Researcher: The target is an OmpA family protein from Arenimonas sp., possibly just one domain of it, and the binder is a nanobody.

Target sequence: MLLLLSTVPAQALACDSQGGYVQDANLYYELGSSTLTSSGRQTLEMVAAQAKGCEVLVIVSGHVDASELESNPGLSQARIDDVRTQLLAKGFAEDDFIVRDRKFDSPARPTGPGVREPLNRRAGLVFVVF

Starting nanobody: EVQLVESGGGLVQTGGSLRLSCTASGSGTFLPLMGWYRQVPGTQYELVAGIRINGKTKYEDSVKGRFTISRDNAKNTLYLQMNSLKPEDTGMYYCAGFSLRLLRQSWGQGTQVTVSS

Here is the predicted structure of the unmutated complex.
Amino acid sequence: MLLLLSTVPAQALACDSQGGYVQDANLYYELGSSTLTSSGRQTLEMVAAQAKGCEVLVIVSGHVDASELESNPGLSQARIDDVRTQLLAKGFAEDDFIVRDRKFDSPARPTGPGVREPLNRRAGLVFVVF
Amino acid sequence: EVQLVESGGGLVQTGGSLRLSCTASGSGTFLPLMGWYRQVPGTQYELVAGIRINGKTKYEDSVKGRFTISRDNAKNTLYLQMNSLKPEDTGMYYCAGFSLRLLRQSWGQGTQVTVSS
């Protein structure tokens, strides 16, 4: 079976949704850092391009893994700030952001204390179109 | 889960006014975006007006200047003041709220608005 590529012109779909359309993504970060992984950067570029030109509400959540929680206080907020700064530079409006600093309260993979988990080192990004 | 309950619909003459209300209840009633949608029989749902938790609003062109959306965040209640009503405003009006917990819109059951000539 031939799987179709992700060739959907998402920017058109996002702007013309029948209300409540949501596009979400996880943007992954390097351990102990607010520097996106290579795939995290590619994801940010893709979803920002798909939403560009639409009137959107942008919700950014910041997360850490259990190993980062105590050793890097403020890291989840720094990841939020990184995403927000990059989106502002791409032309998204300051008043369109809602931020939520989740720290380790909402891990993608629950773990014990001190555990490194790449899937938890992330910023969650949600675009909502009217 | 979020439950949305509309009220305030009814029959009104052309030029009249109605005030719709919608109260959100349940766990996770943080709703960064709320709005009113309407459906005229045989058509798609269309956004009438939306409001963000920070107060920013959006209106469909045909209602701008006649309808006012507002929200009381302390009461988890959304309002739509509908003035200068026209027969073309007739339809089922639905309250909707984007739930961050669910990552989707939650919808009410709708309230009927009928504007007679």

Where is the site?

Modeller: It spans target strands bearing V22, L57, I59, I98, R100, V126 and V128, loops including G19, G20, E55 and F130, and the helical D95 and D96. Numbering is sequential along each chain, without an antibody scheme. All structures and effects on binding here are computed, with no experiment behind them.

Researcher: Each trial modifies the best nanobody so far, the parent sequence. What do I53->P in CDR2 and R104->M in CDR3 do?

Modeller: The pair ranks lower. I53 only grazes target I98, and R104 has no steady partner. The variant cannot be placed confidently, so contacts offer no explanation, though proline may distort CDR2.

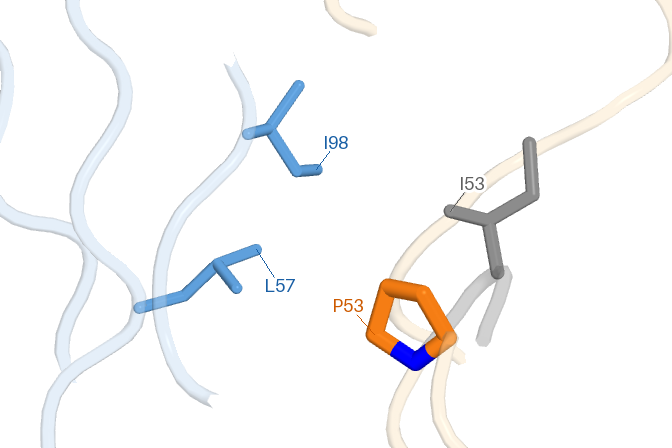
I53->P near target L57 and I98, with the old side chain gray, the new one orange and target residues blue. These views use one predicted model apiece and draw its polar contacts as dashes; the text counts only contacts that most of the models share.

Researcher: And G50->L, in CDR2?

Modeller: It ranks lower. Leucine packs against target F130, which glycine merely brushes, but the binder's framework L47 loses that ring. The added bulk may crowd an existing contact.

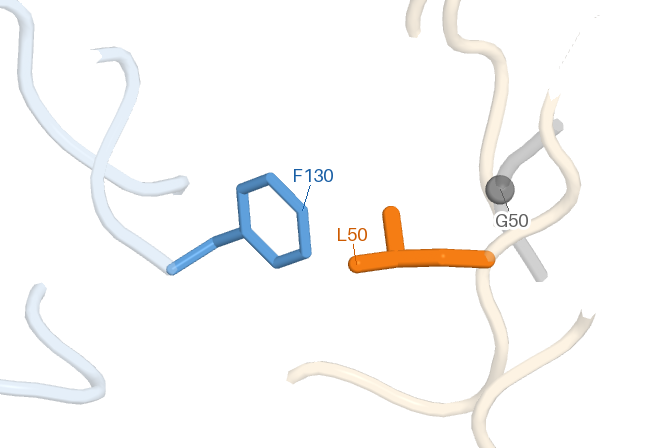
G50->L beside target F130.

Researcher: What about L33->I in CDR1 with F98->S in CDR3?

Modeller: Together they rank lower. I33 keeps target F130 and adds L57 and V128. However, F98 lies against target V22 and V128, whereas serine hardly reaches the surface. Losing that hydrophobic cover is a plausible cause.

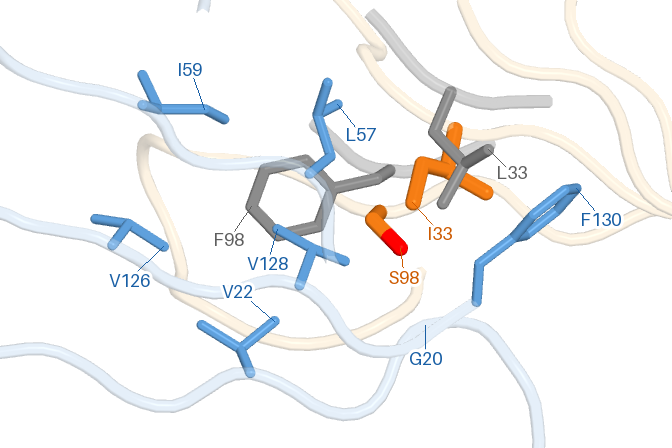
L33->I and F98->S with target V22, L57, V128 and F130.

Researcher: How does F30->N in CDR1 fare?

Modeller: It ranks about level. Phenylalanine packs against target R100, and asparagine finds no lasting partner. Binder P32 picks up target L57 and I98, perhaps compensating.

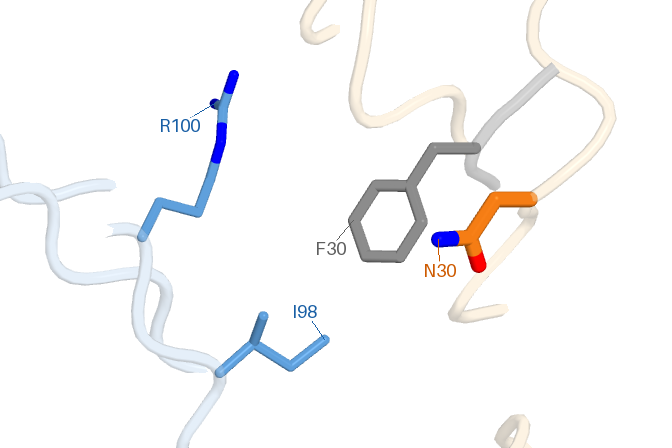
F30->N near target I98 and R100.

Researcher: Take L33->Y with R104->G.

Modeller: This variant ranks lower. Tyrosine meets target F130 as leucine does, and position 104 stays unengaged. Binder Y37 loses target G19 and binder L47 loses F130, so the larger ring may disturb its neighbours, though glycine could also loosen CDR3.

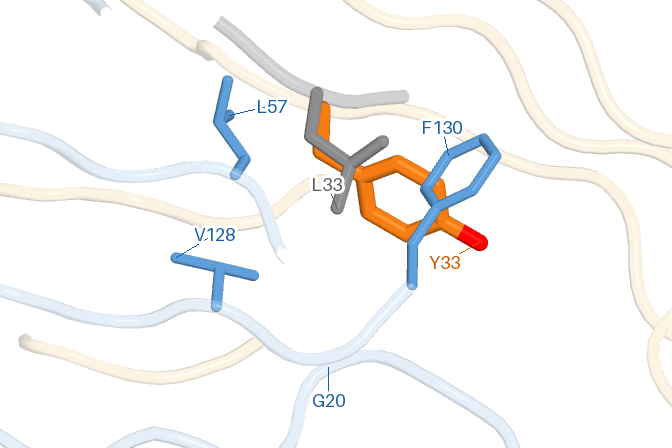
L33->Y with target G20, L57, V128 and F130.

Researcher: What happens with L33->F and, in CDR3, L103->V?

Modeller: They rank lower. F33 retains target F130, but binder L47 again loses it. The shorter V103 trades hydrophobic target V126 for charged D24, a poorer match. Either replacement could be responsible.

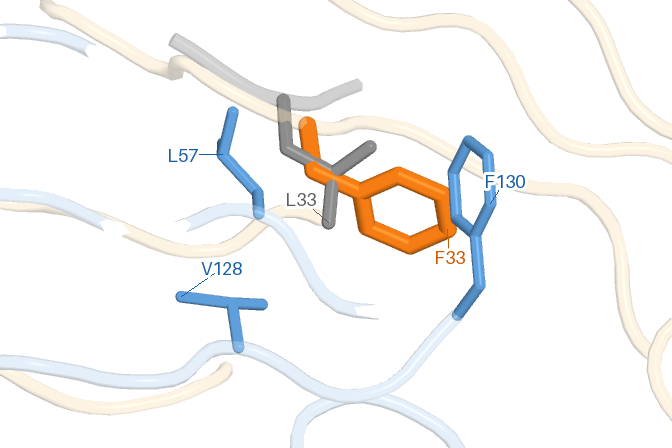
L33->F with target L57, V128 and F130.

Researcher: And R52->D in CDR2 with L100->K in CDR3?

Modeller: That ranks far lower, with no reliable pose. In the parent sequence, R52 forms a salt bridge with target D96, hydrogen-bonds to the V56 backbone and packs against L57 and F130. Binder L100 rests on target I59 and R100. The replacements would put like charges near both D96 and R100, suggesting repulsion.

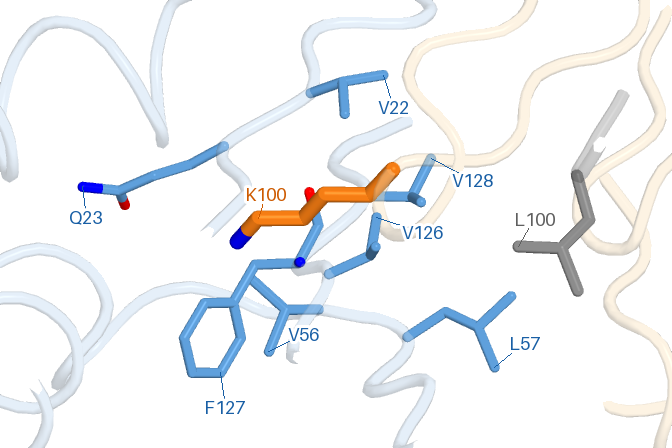
L100->K, with the variant laid onto the earlier pose, among target residues including V22, L57, V126 and V128.

Researcher: How about R104->F and Q105->H, both in CDR3?

Modeller: The rank is essentially unchanged. Position 104 still has no steady contact. Histidine keeps glutamine's packing against target G20 and adds packing and a backbone hydrogen bond at G19, without a net benefit for the pair.

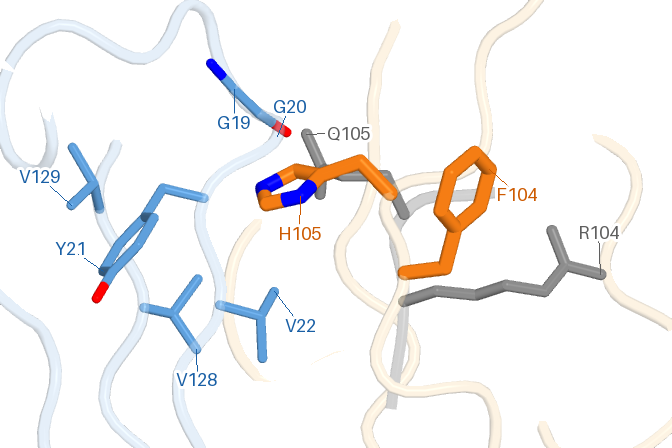
Q105->H and R104->F with target G19, G20, V22 and V128.

Researcher: What does N54->D in CDR2 do?

Modeller: It ranks much the same. Asparagine hydrogen-bonds to the backbone of target D95, while aspartate, lacking a side-chain donor, only skims that residue. The bond appears dispensable.

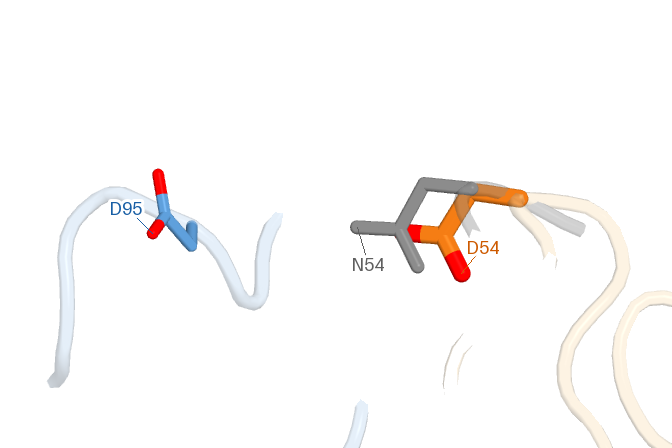
N54->D beside target D95.

Researcher: Consider R52->I with F98->D.

Modeller: The combination ranks lower, and the pose shifts. I52 packs against target L57, V128 and F130 but cannot form the D96 salt bridge. Binder D98 keeps target V22 and loses V128, bringing a charge to a greasy patch. Both changes may cost something.

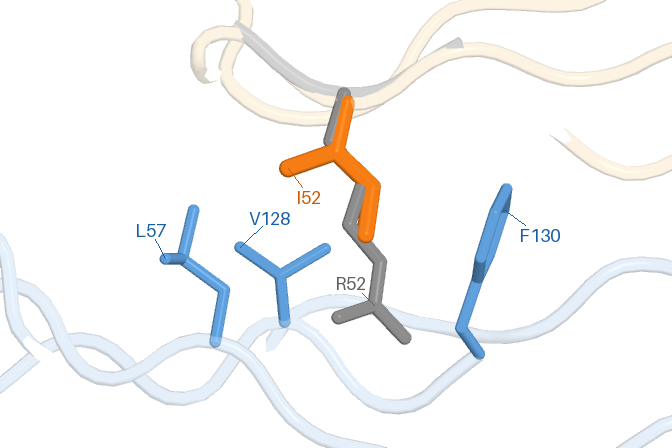
R52->I with target L57, V128 and F130, the old binder laid onto the new pose.

Researcher: And F98->Y alone?

Modeller: It ranks lower. Tyrosine holds target V22 but loses V128, while binder L47 and L103 lose target F130 and V126 respectively. Only a hydroxyl is added, so this spot seems to prefer a wholly nonpolar ring.

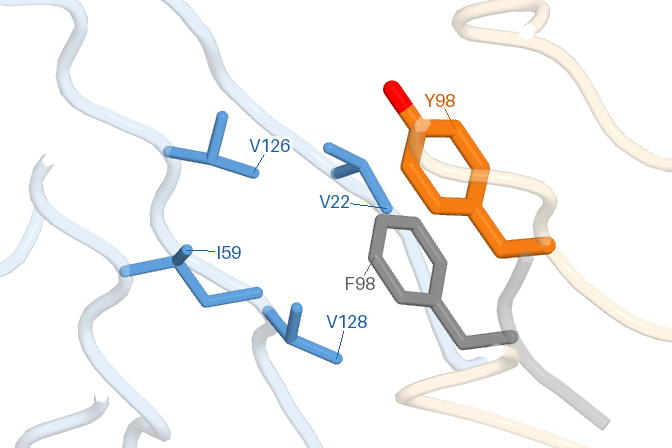
F98->Y with target V22, I59, V126 and V128.

Researcher: What of F30->V with G50->S?

Modeller: This pair ranks lower. V30 gives up target R100. Serine packs against target F130 and hydrogen-bonds to E55, but binder K58 loses F130. Since F30->N is neutral and G50->L ranks lower, I suspect position 50, though this trial cannot separate them.

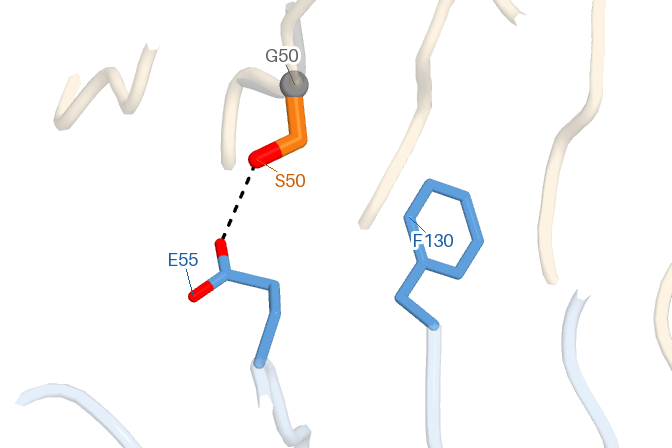
G50->S with target E55 and F130, the old binder laid onto the new pose.

Researcher: How does Q105->W fare?

Modeller: It ranks far higher and becomes the parent sequence. Glutamine packs only against target G20, whereas tryptophan also reaches V128 and F130. Its broad ring probably covers hydrophobic surface that glutamine and histidine leave open. Binder P32 and L33 also gain target L57, although binder K58 loses F130 and L103 loses V126.

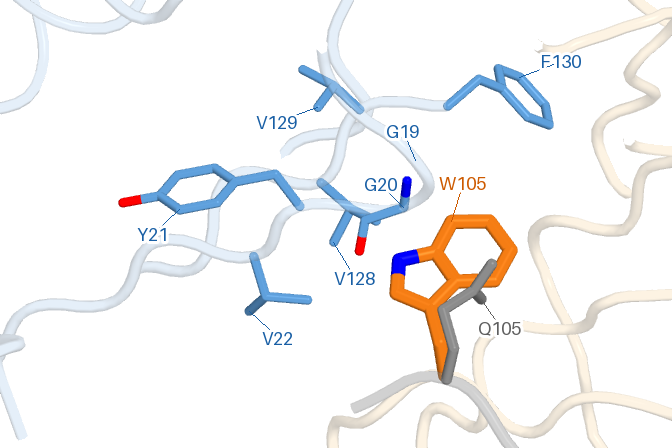
Q105->W with target G19, G20, V128 and F130.

Researcher: What about L33->F with R52->H?

Modeller: They rank lower than the new parent sequence. L33 now touches target L57, V128 and F130, but phenylalanine keeps only F130. Histidine packs against target L57 and F130, yet replaces the D96 salt bridge with a hydrogen bond and loses the V56 backbone. Either loss could matter.

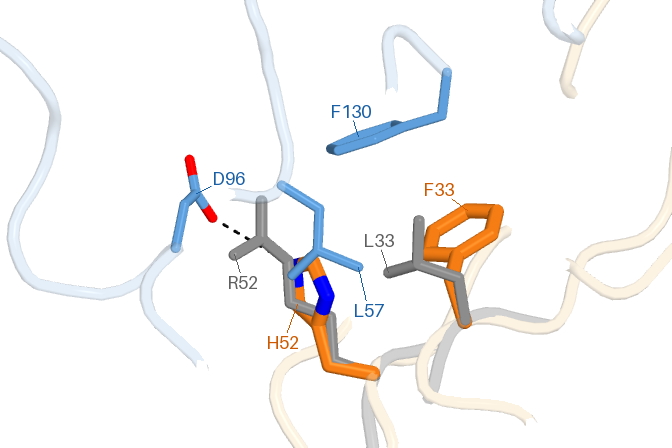
R52->H and L33->F with target L57, D96 and F130, the old binder laid onto the new pose.

Researcher: And P32->V in CDR1 with K56->R in CDR2?

Modeller: The pair ranks higher and is carried forward. Valine packs against target L57 and I98, as proline does. Arginine keeps lysine's salt bridge to target D96 but drops the one to E55. Binder L103 gains target I59 and R100, which may help, but neither replacement can take the credit alone.

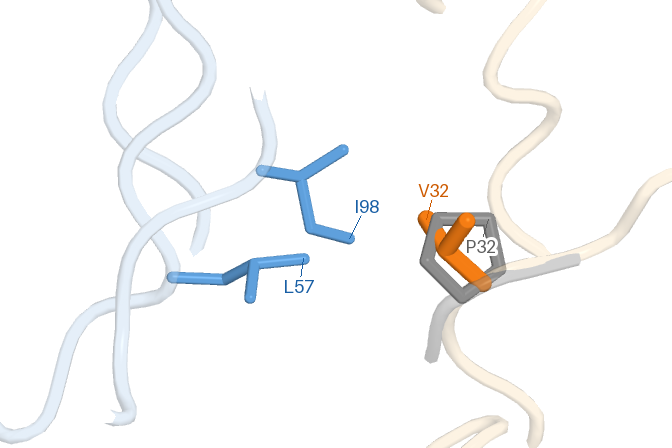
P32->V with target L57 and I98.

Researcher: What happens with R52->L and L100->V?

Modeller: They rank far lower. L52 packs against target L57 and F130 but forfeits the D96 salt bridge. Binder V100 keeps target I59 and adds V126, losing I98 and R100, and binder W105 loses F130. Lost charge pairing and reduced reach probably both contribute.

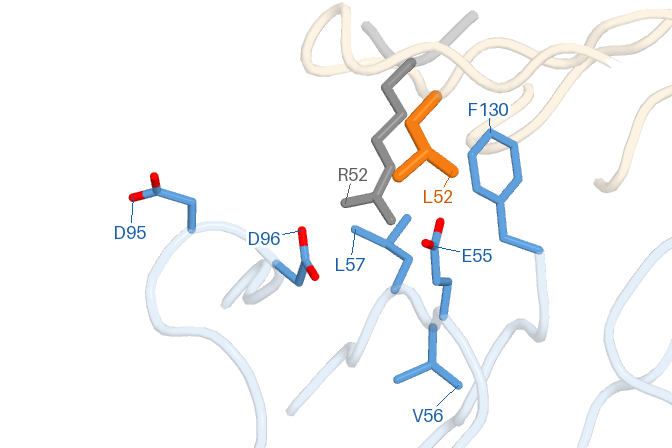
R52->L with target E55, L57, D96 and F130.

Researcher: Which design is best overall?

Modeller: The one carrying P32->V, K56->R and Q105->W. It ranks far higher than the start, and its predicted interface is confident.

Final nanobody: EVQLVESGGGLVQTGGSLRLSCTASGSGTFLVLMGWYRQVPGTQYELVAGIRINGRTKYEDSVKGRFTISRDNAKNTLYLQMNSLKPEDTGMYYCAGFSLRLLRWSWGQGTQVTVSS

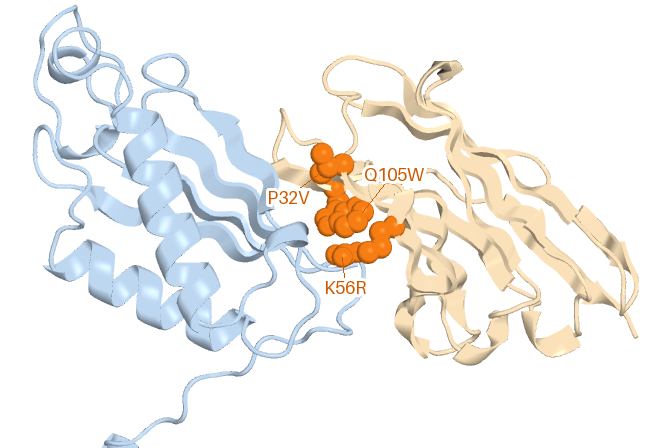
The final complex, target pale blue and binder pale orange, with side chains that differ from the start as orange spheres.

Researcher: So what does this target want from a binder?

Modeller: The predictions favor broad hydrophobic cover with positive charge alongside. The clearest gain is binder W105, spanning target G20, V128 and F130. Binder F98 suits target V22, I59 and V128, while aliphatic V32, L33, L100 and L103 cover the stretch from target F130 across L57, I59 and I98 to R100. Framework Y37 and L47 also meet target F130. Binder R52 and R56 pair with target D96, and K58 with E55.

In the binder, positions 30, 54 and 104 look more tolerant. The predictions argue against polar groups at 98 and added bulk at 50. Aromatic rings at 33, replacing R52, and shortening or charging L100 also look unfavorable, although those changes appear only in pairs.